# Designing a minibinder against an HTH arsR-type domain

The target is an HTH arsR-type domain-containing protein from Thermodesulfobacteriales.

Target sequence: MKWSKEAWRKVAVVEHRILRALEEGPKSVPELAEALKLSPEEVLLAVSGLLRSKKIEPQPKSRRERFFRYGLKETSEKVRGLEK

Starting binder sequence: EVEELLKKMEELMGQDEEKVLAALPKMLKVVKKIKGSKKAKKILKKIIKFLKKQKKKYKNKNETLVHILDARIEMFEYFLEQLQ

Co-folded model of the target and the binder:
């Protein structure tokens, strides 16, 4: 059918690539699309999933910014994992 | 064809809010295909109005959903801006 295991794995791959790109600093959906050579639609779907799983968070947006930038959630999970 | 795509978008907008939210990436693809249509601008404005209404409905109730709605609103507003 239209949603196969490969389609779900593709979204997970995009999510992973986004997380790696955000290690460099916060990025917006258009910036992620450009950096990863993906359509904004693909990035938006993956960002939504990352927001639902709470792996990323929107950064405070200044008045000059058109789009929210998303960053890795304060590394609280990473910090706690490193402490183990 | 543009008219069939516009009807599909209106049908999608009439569904439950969860189904509408899940269909938004598909709506973005449709909107990109109908650039330059006066009907496209009207439908984009309807989509943005719907998203803002949903954001207002869930403000202070579901922070993650509000962030997802914000990302969607910004993307659709960007596309509307491109049609002008």
């Amino acid at each position: 059918m239209k949603w196969s295991k490969e389609a779900w794995r593709k979204v997970a791959v995009v999510e992973h690539r986004i997380l790696r790109a955000l290690e460099e600093g916060p990025k917006s959906v258009p910036e992620l699309a450009e950096a990863l050579k993906l359509s904004p639609e693909e990035v938006l779907l993956a960002v939504s999933g990352l927001l639902r799983s709470k792996k990323i968070e929107p950064q405070p947006k200044s008045r000059r910014e058109r789009f929210f930038r998303y960053g890795l959630k304060e590394t609280s999970e990473k910090v706690r994992g490193l402490e183990k | 064809e543009v008219e069939e795509l516009l009807k599909k978008m209106e049908e999608l907008m009439g569904q439950d809010e969860e189904k509408v939210l899940a269909a938004l990436p598909k709506m973005l693809k449709v909107v990109k295909k109908i650039k330059g249509s006066k009907k496209a601008k009207k439908i984009l404005k309807k989509i943005i109005k719907f998203l803002k209404k949903q954001k207002k409905k869930y403000k202070n109730k579901n922070e993650t959903l509000v962030h997802i709605l914000d990302a969607r609103i910004e993307m659709f507003e960007y596309f509307l801006e491109q049609l002008q």

Every structure and binding effect described here is a computed prediction, and none has been measured.

## The binder's fourth helix

What does His67Arg do in helix 4 of the binder? It comes out behind the starting design in the prediction. The substitution trades a compact ring for a long, positively charged side chain, but neither binder can be placed reliably on the target, so contacts cannot explain the loss. The starting sequence remains the working design.

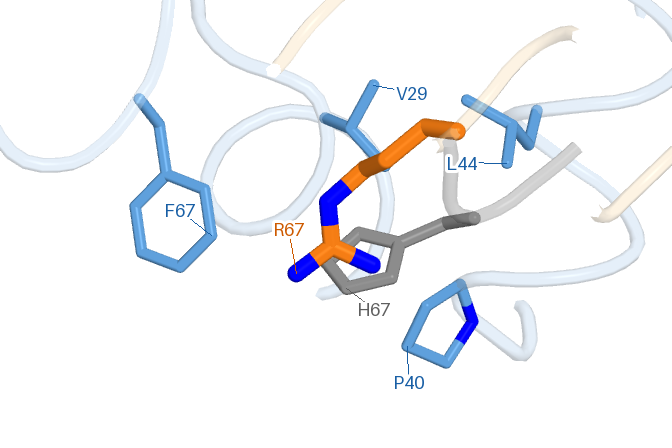
His67Arg, with the old binder laid onto the new pose, the old side chain in gray, the new one in orange, and target Val29, Pro40, Leu44 and Phe67 in blue. The close-ups each come from a single predicted structure, whose polar contacts are dashed; the text follows the consensus of the predictions, so the two can differ.

What if Glu74Arg/Glu81Arg reverses two charges on the same helix? The pair is predicted to weaken binding and is dropped. The target may prefer acidic side chains here, though the binding mode is still uncertain and the two effects cannot be separated.

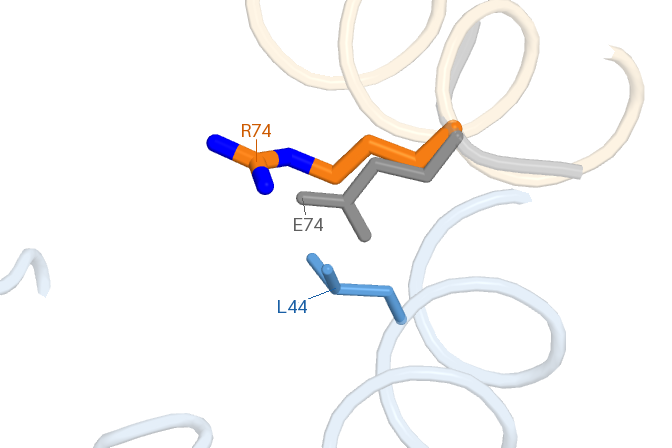
Glu74Arg near target Leu44, with the old binder laid onto the new pose.

How does Ala71Leu/Glu74Gln fare? This variant underperforms in silico. It adds hydrophobic bulk to helix 4 and removes a negative charge, and without a dependable model of the complex, either change could be responsible.

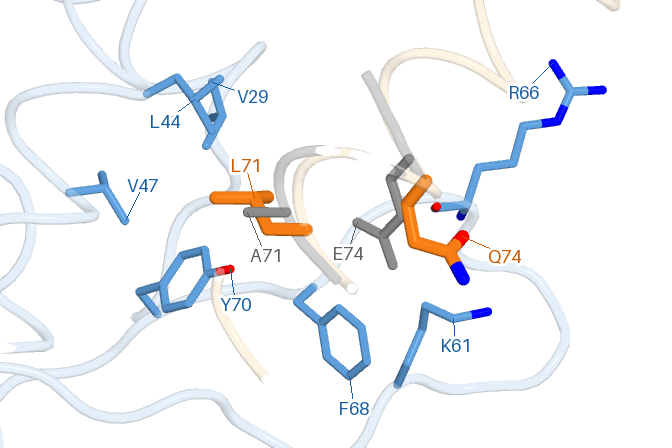
Ala71Leu/Glu74Gln among target residues including Val29, Leu44, Lys61 and Phe68.

Does Glu77Gln make a difference? The prediction puts it about level with the working design, and it is not kept. An amide replaces an acid of similar size on helix 4, and the binder's position on the target stays unresolved.

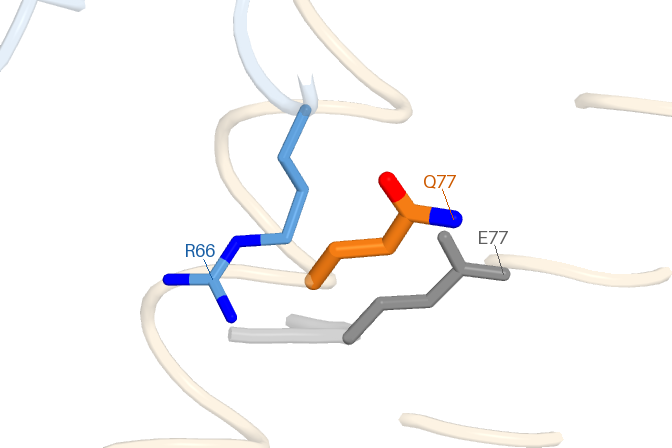
Glu77Gln with target Arg66.

What comes of His67Phe/Glu81Gln? The variant falls behind in the prediction, so the starting sequence stays. Helix 4 gains a more hydrophobic ring and loses an acid, but there are no trustworthy contacts to show which matters.

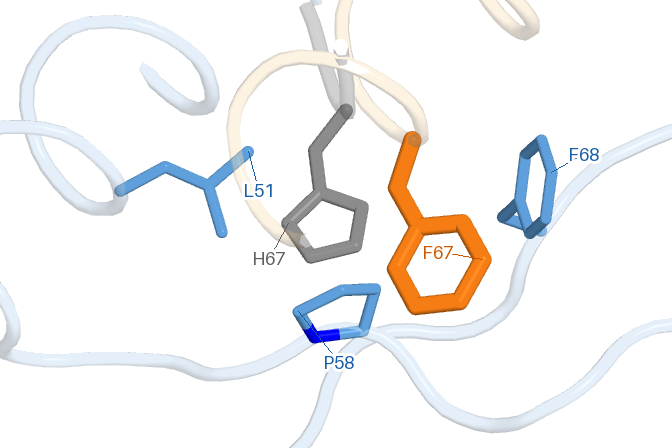
His67Phe with target Leu51, Pro58 and Phe68.

## A binder loop and the second helix

What happens with Asp16Asn/Lys32Gln, in a loop and in helix 2 respectively? The pair is predicted to strengthen binding and becomes the working design. Each substitution turns a charged side chain into a neutral amide, and the binder now takes a well-defined position on the target. Neither new residue makes a consistent target contact at this stage, so the benefit may be indirect, and it cannot be assigned to either one.

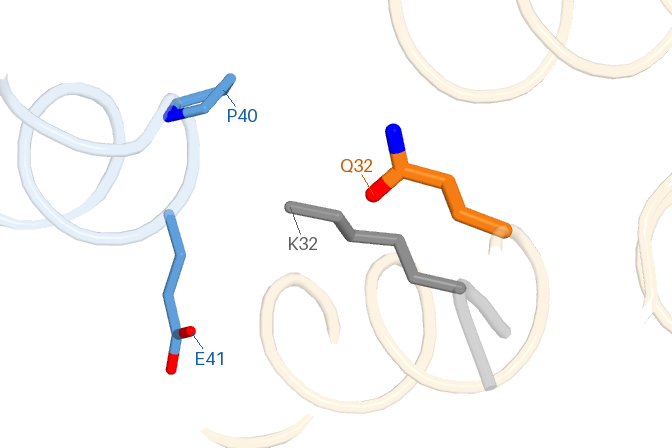
Lys32Gln with target Pro40 and Glu41.

## Helix 4 and the target loop around Phe67

How does the new working design respond to Tyr78Asp? It underperforms by a wide margin in silico. The binder's tyrosine lies against target Arg66 and Phe67, whereas the aspartate variant has no settled binding mode. A short, charged side chain probably cannot replace the broad surface of a ring, even with an arginine nearby.

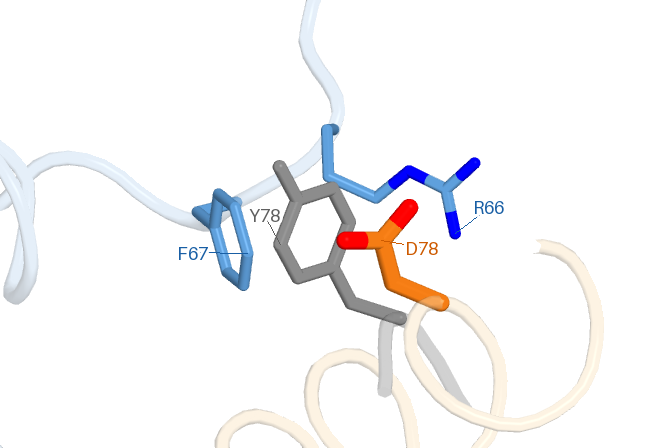
Tyr78Asp laid onto the earlier design's pose, with target Arg66 and Phe67.

What is the effect of Glu74Val? It is predicted to weaken binding greatly. Binder Glu74 forms a salt bridge with target Lys61, rests against target Phe67 and Phe68, and hydrogen-bonds to the backbone of Phe68. A valine side chain can make neither polar interaction, which may be why the modelled complex becomes uncertain.

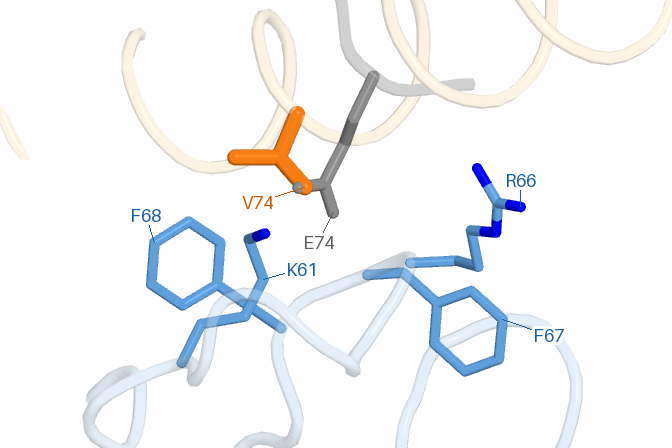
Glu74Val with target Lys61, Arg66, Phe67 and Phe68.

What does Glu77Gln do now that Asn16 and Gln32 are in the binder? Here it comes out behind in the prediction. Binder Glu77 only grazes target Arg66, yet with glutamine the binder loses its clear placement. So light a contact explains little, although longer-range attraction between the acid and the arginine could contribute. The earlier tie may mean that the starting design had no settled interface to disturb.

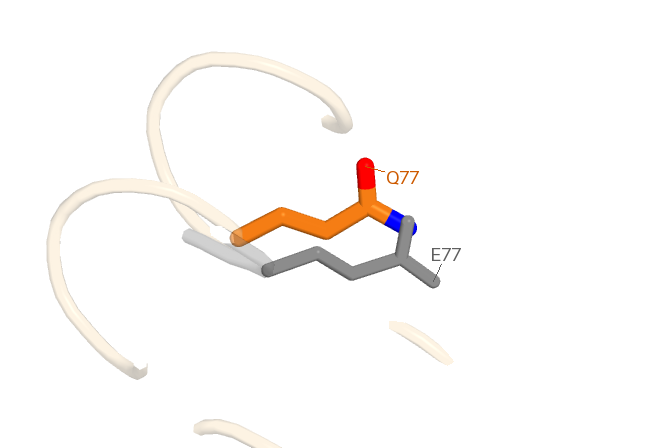
Glu77Gln, with no target residue close enough to be drawn.

Where does Glu74Leu stand? It lands far behind the working design in the prediction, with no reliable docking geometry. Leucine could in principle suit target Phe67 and Phe68, but it offers no charge to target Lys61 and no side-chain hydrogen bond to the backbone. Together with valine, it suggests that hydrophobic contact cannot make up for the glutamate's polar interactions.

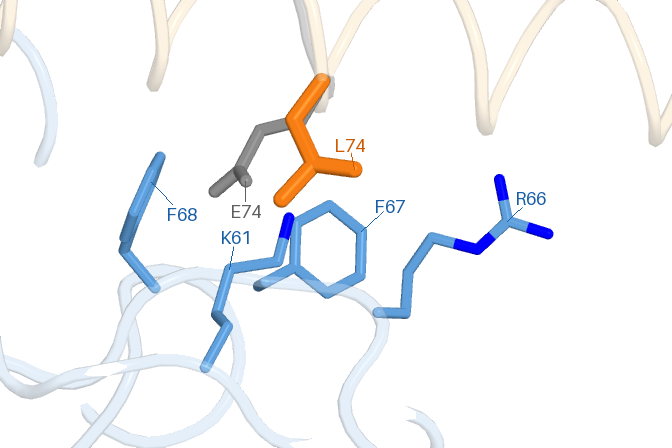
Glu74Leu laid onto the earlier design's pose, with target Lys61, Arg66, Phe67 and Phe68.

What follows from shortening an acid with Glu81Asp? Binding is predicted to weaken. Binder Glu81 makes a salt bridge with target Arg66, while the aspartate variant cannot be positioned with confidence. The charge is unchanged, so the cost may come from shorter reach or from aspartate's poorer fit in a helix.

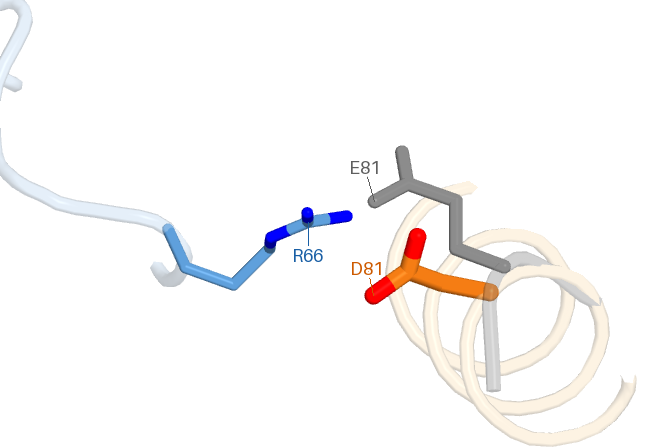
Glu81Asp laid onto the earlier design's pose, with target Arg66.

How does Leu65Asp/Tyr78Phe, toward opposite ends of helix 4, compare? It roughly matches the working design in silico and is not carried forward. Binder Leu65 only brushes target Arg52, and aspartate turns that contact into a salt bridge. Phenylalanine at 78 stays against target Phe67 but loses the tyrosine's contact with target Arg66.

Elsewhere, binder Met75 picks up target Pro40, and binder Arg72 loses its hydrogen bond to target Ser48. These gains and losses may cancel, so neither substitution can be called neutral by itself.

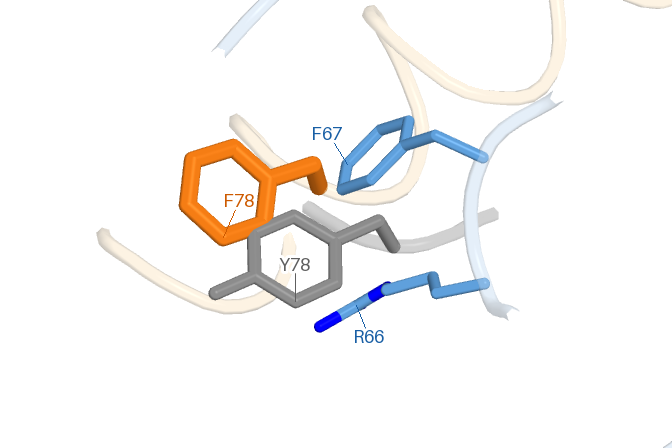
Tyr78Phe with target Arg66 and Phe67.

What about reversing a charge with Glu77Lys? This variant underperforms in silico, and its position on the target is uncertain. Lysine puts a positive charge where the glutamate lightly met target Arg66. Repulsion is plausible, but neutral glutamine also falls behind on this design, so losing the acid may be enough.

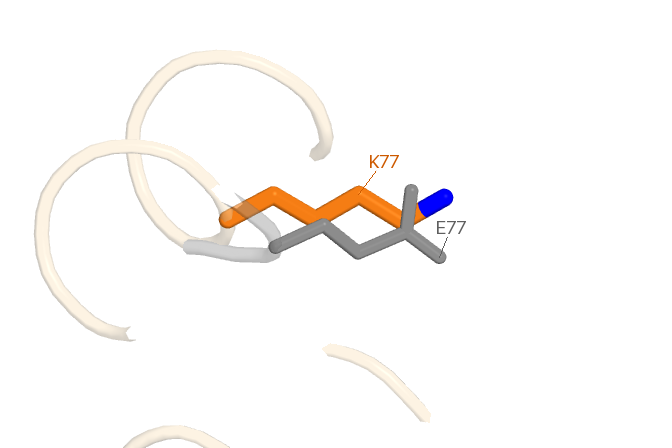
Glu77Lys, with no target residue near enough to show.

And an aromatic ring at that position, with Glu77Tyr? It is predicted to weaken binding. Tyrosine can stack against arginine, but no dependable arrangement emerges to replace the glutamate's faint contact with target Arg66. An amide, a base and a ring all trail glutamate on this design, which points to its negative charge as the useful feature.

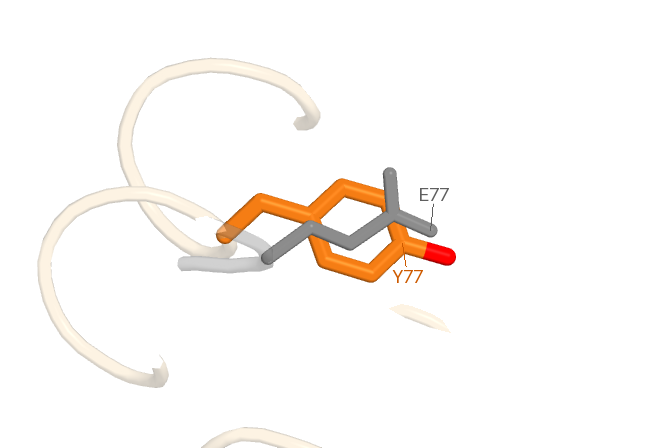
Glu77Tyr, with no target residue within drawing range.

What does Tyr78Ile change? The variant comes out behind in the prediction, and the working design keeps its tyrosine. The ring's contacts with target Arg66 and Phe67 give way to an ill-defined complex. Isoleucine costs less than aspartate, and the phenylalanine-containing pair holds level, so this site appears to favor a flat aromatic surface over a branched hydrophobic one.

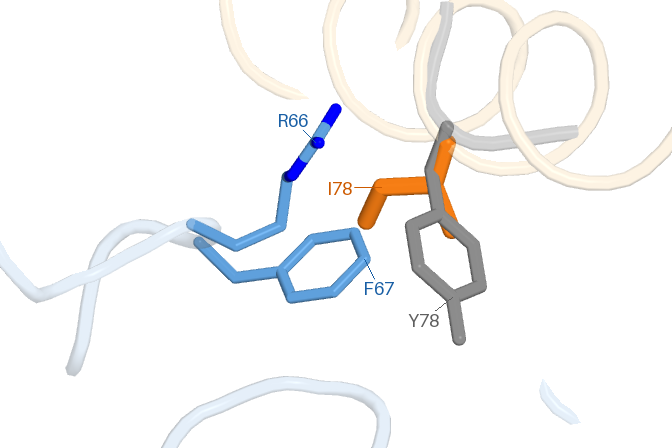
Tyr78Ile laid onto the earlier design's pose, with target Arg66 and Phe67.

## Helices 2 and 4 across the target's surface

What happens with Arg72Phe in helix 4? It outperforms the working design by a large margin in silico and takes its place. The arginine hydrogen-bonds to target Ser48, whereas the phenylalanine sits against Leu44 on the same target helix. Binder Leu28 also comes into contact with Leu44, while binder His67 loses its contact with target Phe68.

Covering a hydrophobic leucine with nonpolar side chains is probably worth more here than a hydrogen bond from a flexible, charged residue that is costly to remove from water.

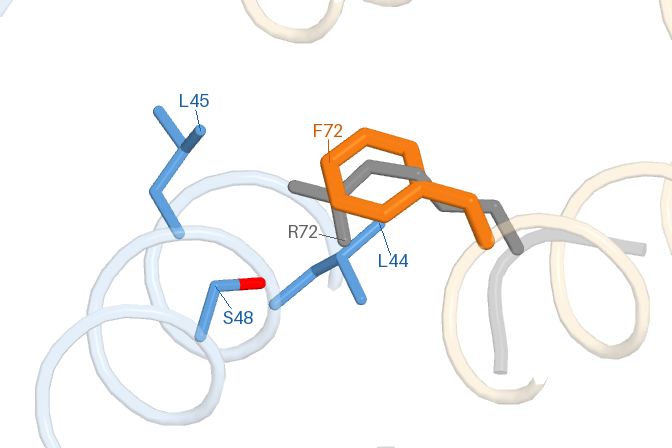
Arg72Phe with target Leu44, Leu45 and Ser48.

How does Lys29Phe in helix 2 fare? It comes out ahead in the prediction and joins the working design. The lysine has no lasting contact with the target, but the ring reaches Met1 and Trp3 at the target's N-terminus, whose side chains both suit an aromatic partner.

New contacts also form between binder Phe72 and target Ser48, binder Met75 and target Pro30, and binder Phe79 and target Pro40. The gain may therefore reflect both a wider hydrophobic interface and a closer fit along helix 4.

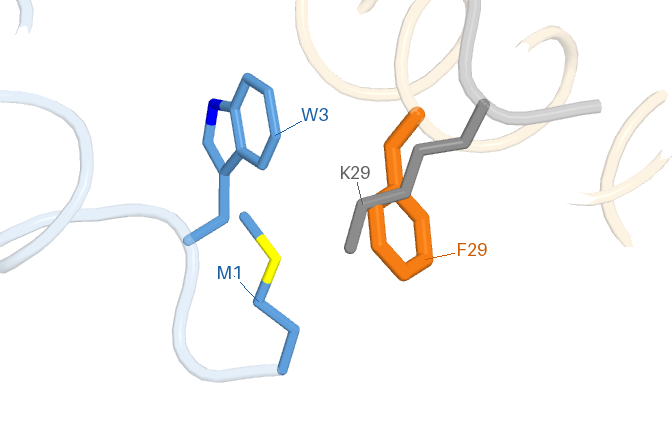
Lys29Phe with target Met1 and Trp3.

What does Glu74Arg do as a single substitution in helix 4? It is predicted to weaken binding and is not kept. Arginine still lies against target Phe67 and Phe68 and adds contact with target Arg66, and the backbone hydrogen bond moves from Phe68 to Arg66. However, the salt bridge with target Lys61 is replaced by two positive charges close together.

The surrounding interface shifts too. Binder Thr64 meets target Leu51, and binder His67 touches target Phe68 and hydrogen-bonds to target Tyr70. Binder Asp70, Phe72 and Met75 lose their respective contacts with target Phe68, Ser48 and Pro30. Loss of the charge pairing with Lys61 is a likely cause, consistent with the valine and leucine results.

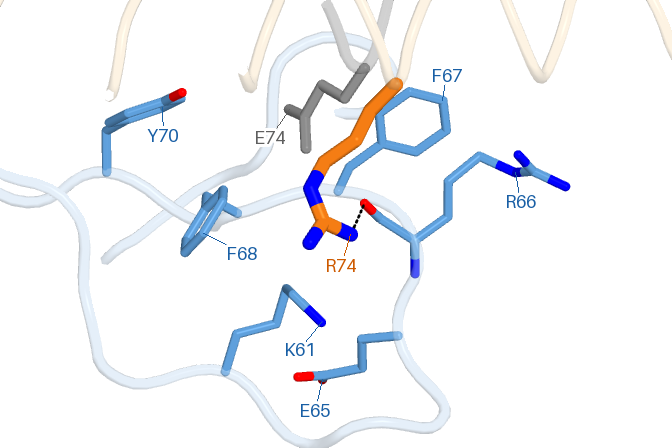
Glu74Arg with target Lys61, Glu65, Arg66, Phe67, Phe68 and Tyr70.

## The whole interface

Which design is best overall? The binder carrying Asp16Asn/Lys29Phe/Lys32Gln/Arg72Phe, which comes out far ahead of the start in the prediction and has a confidently modelled interface.

Final binder sequence: EVEELLKKMEELMGQNEEKVLAALPKMLFVVQKIKGSKKAKKILKKIIKFLKKQKKKYKNKNETLVHILDAFIEMFEYFLEQLQ

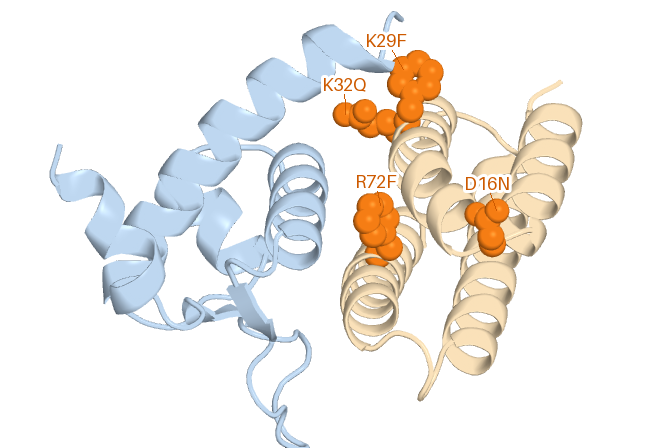
The final complex, with the target in pale blue, the binder in pale orange and the side chains that differ from the start as orange spheres.

What does this target want from a binder? Over its helical surface and N-terminus, the predictions favor large nonpolar side chains. The clearest evidence is for binder Phe72 against target Leu44 and Ser48, and binder Phe29 against target Met1 and Trp3. Binder Leu28, Met75 and Phe79 extend this packing around target Pro40, Glu41 and Leu44, while binder Glu18 and Lys35 form salt bridges with target Arg52 and Glu41, respectively. These supporting positions appear in the model but are not tested by substitution.

Along the target's loop, the predictions favor glutamates around an aromatic ring. On the binder, that means Glu74 for target Lys61 and the Phe68 backbone, Glu81 for target Arg66, and a ring at 78 for target Phe67. Binder Glu77 is also worth keeping despite its minimal contact. The changes to avoid, according to the predictions, are a hydrophobic or positive side chain at 74, loss of the acid at 77, aspartate or isoleucine at 78, and a shorter acid at 81.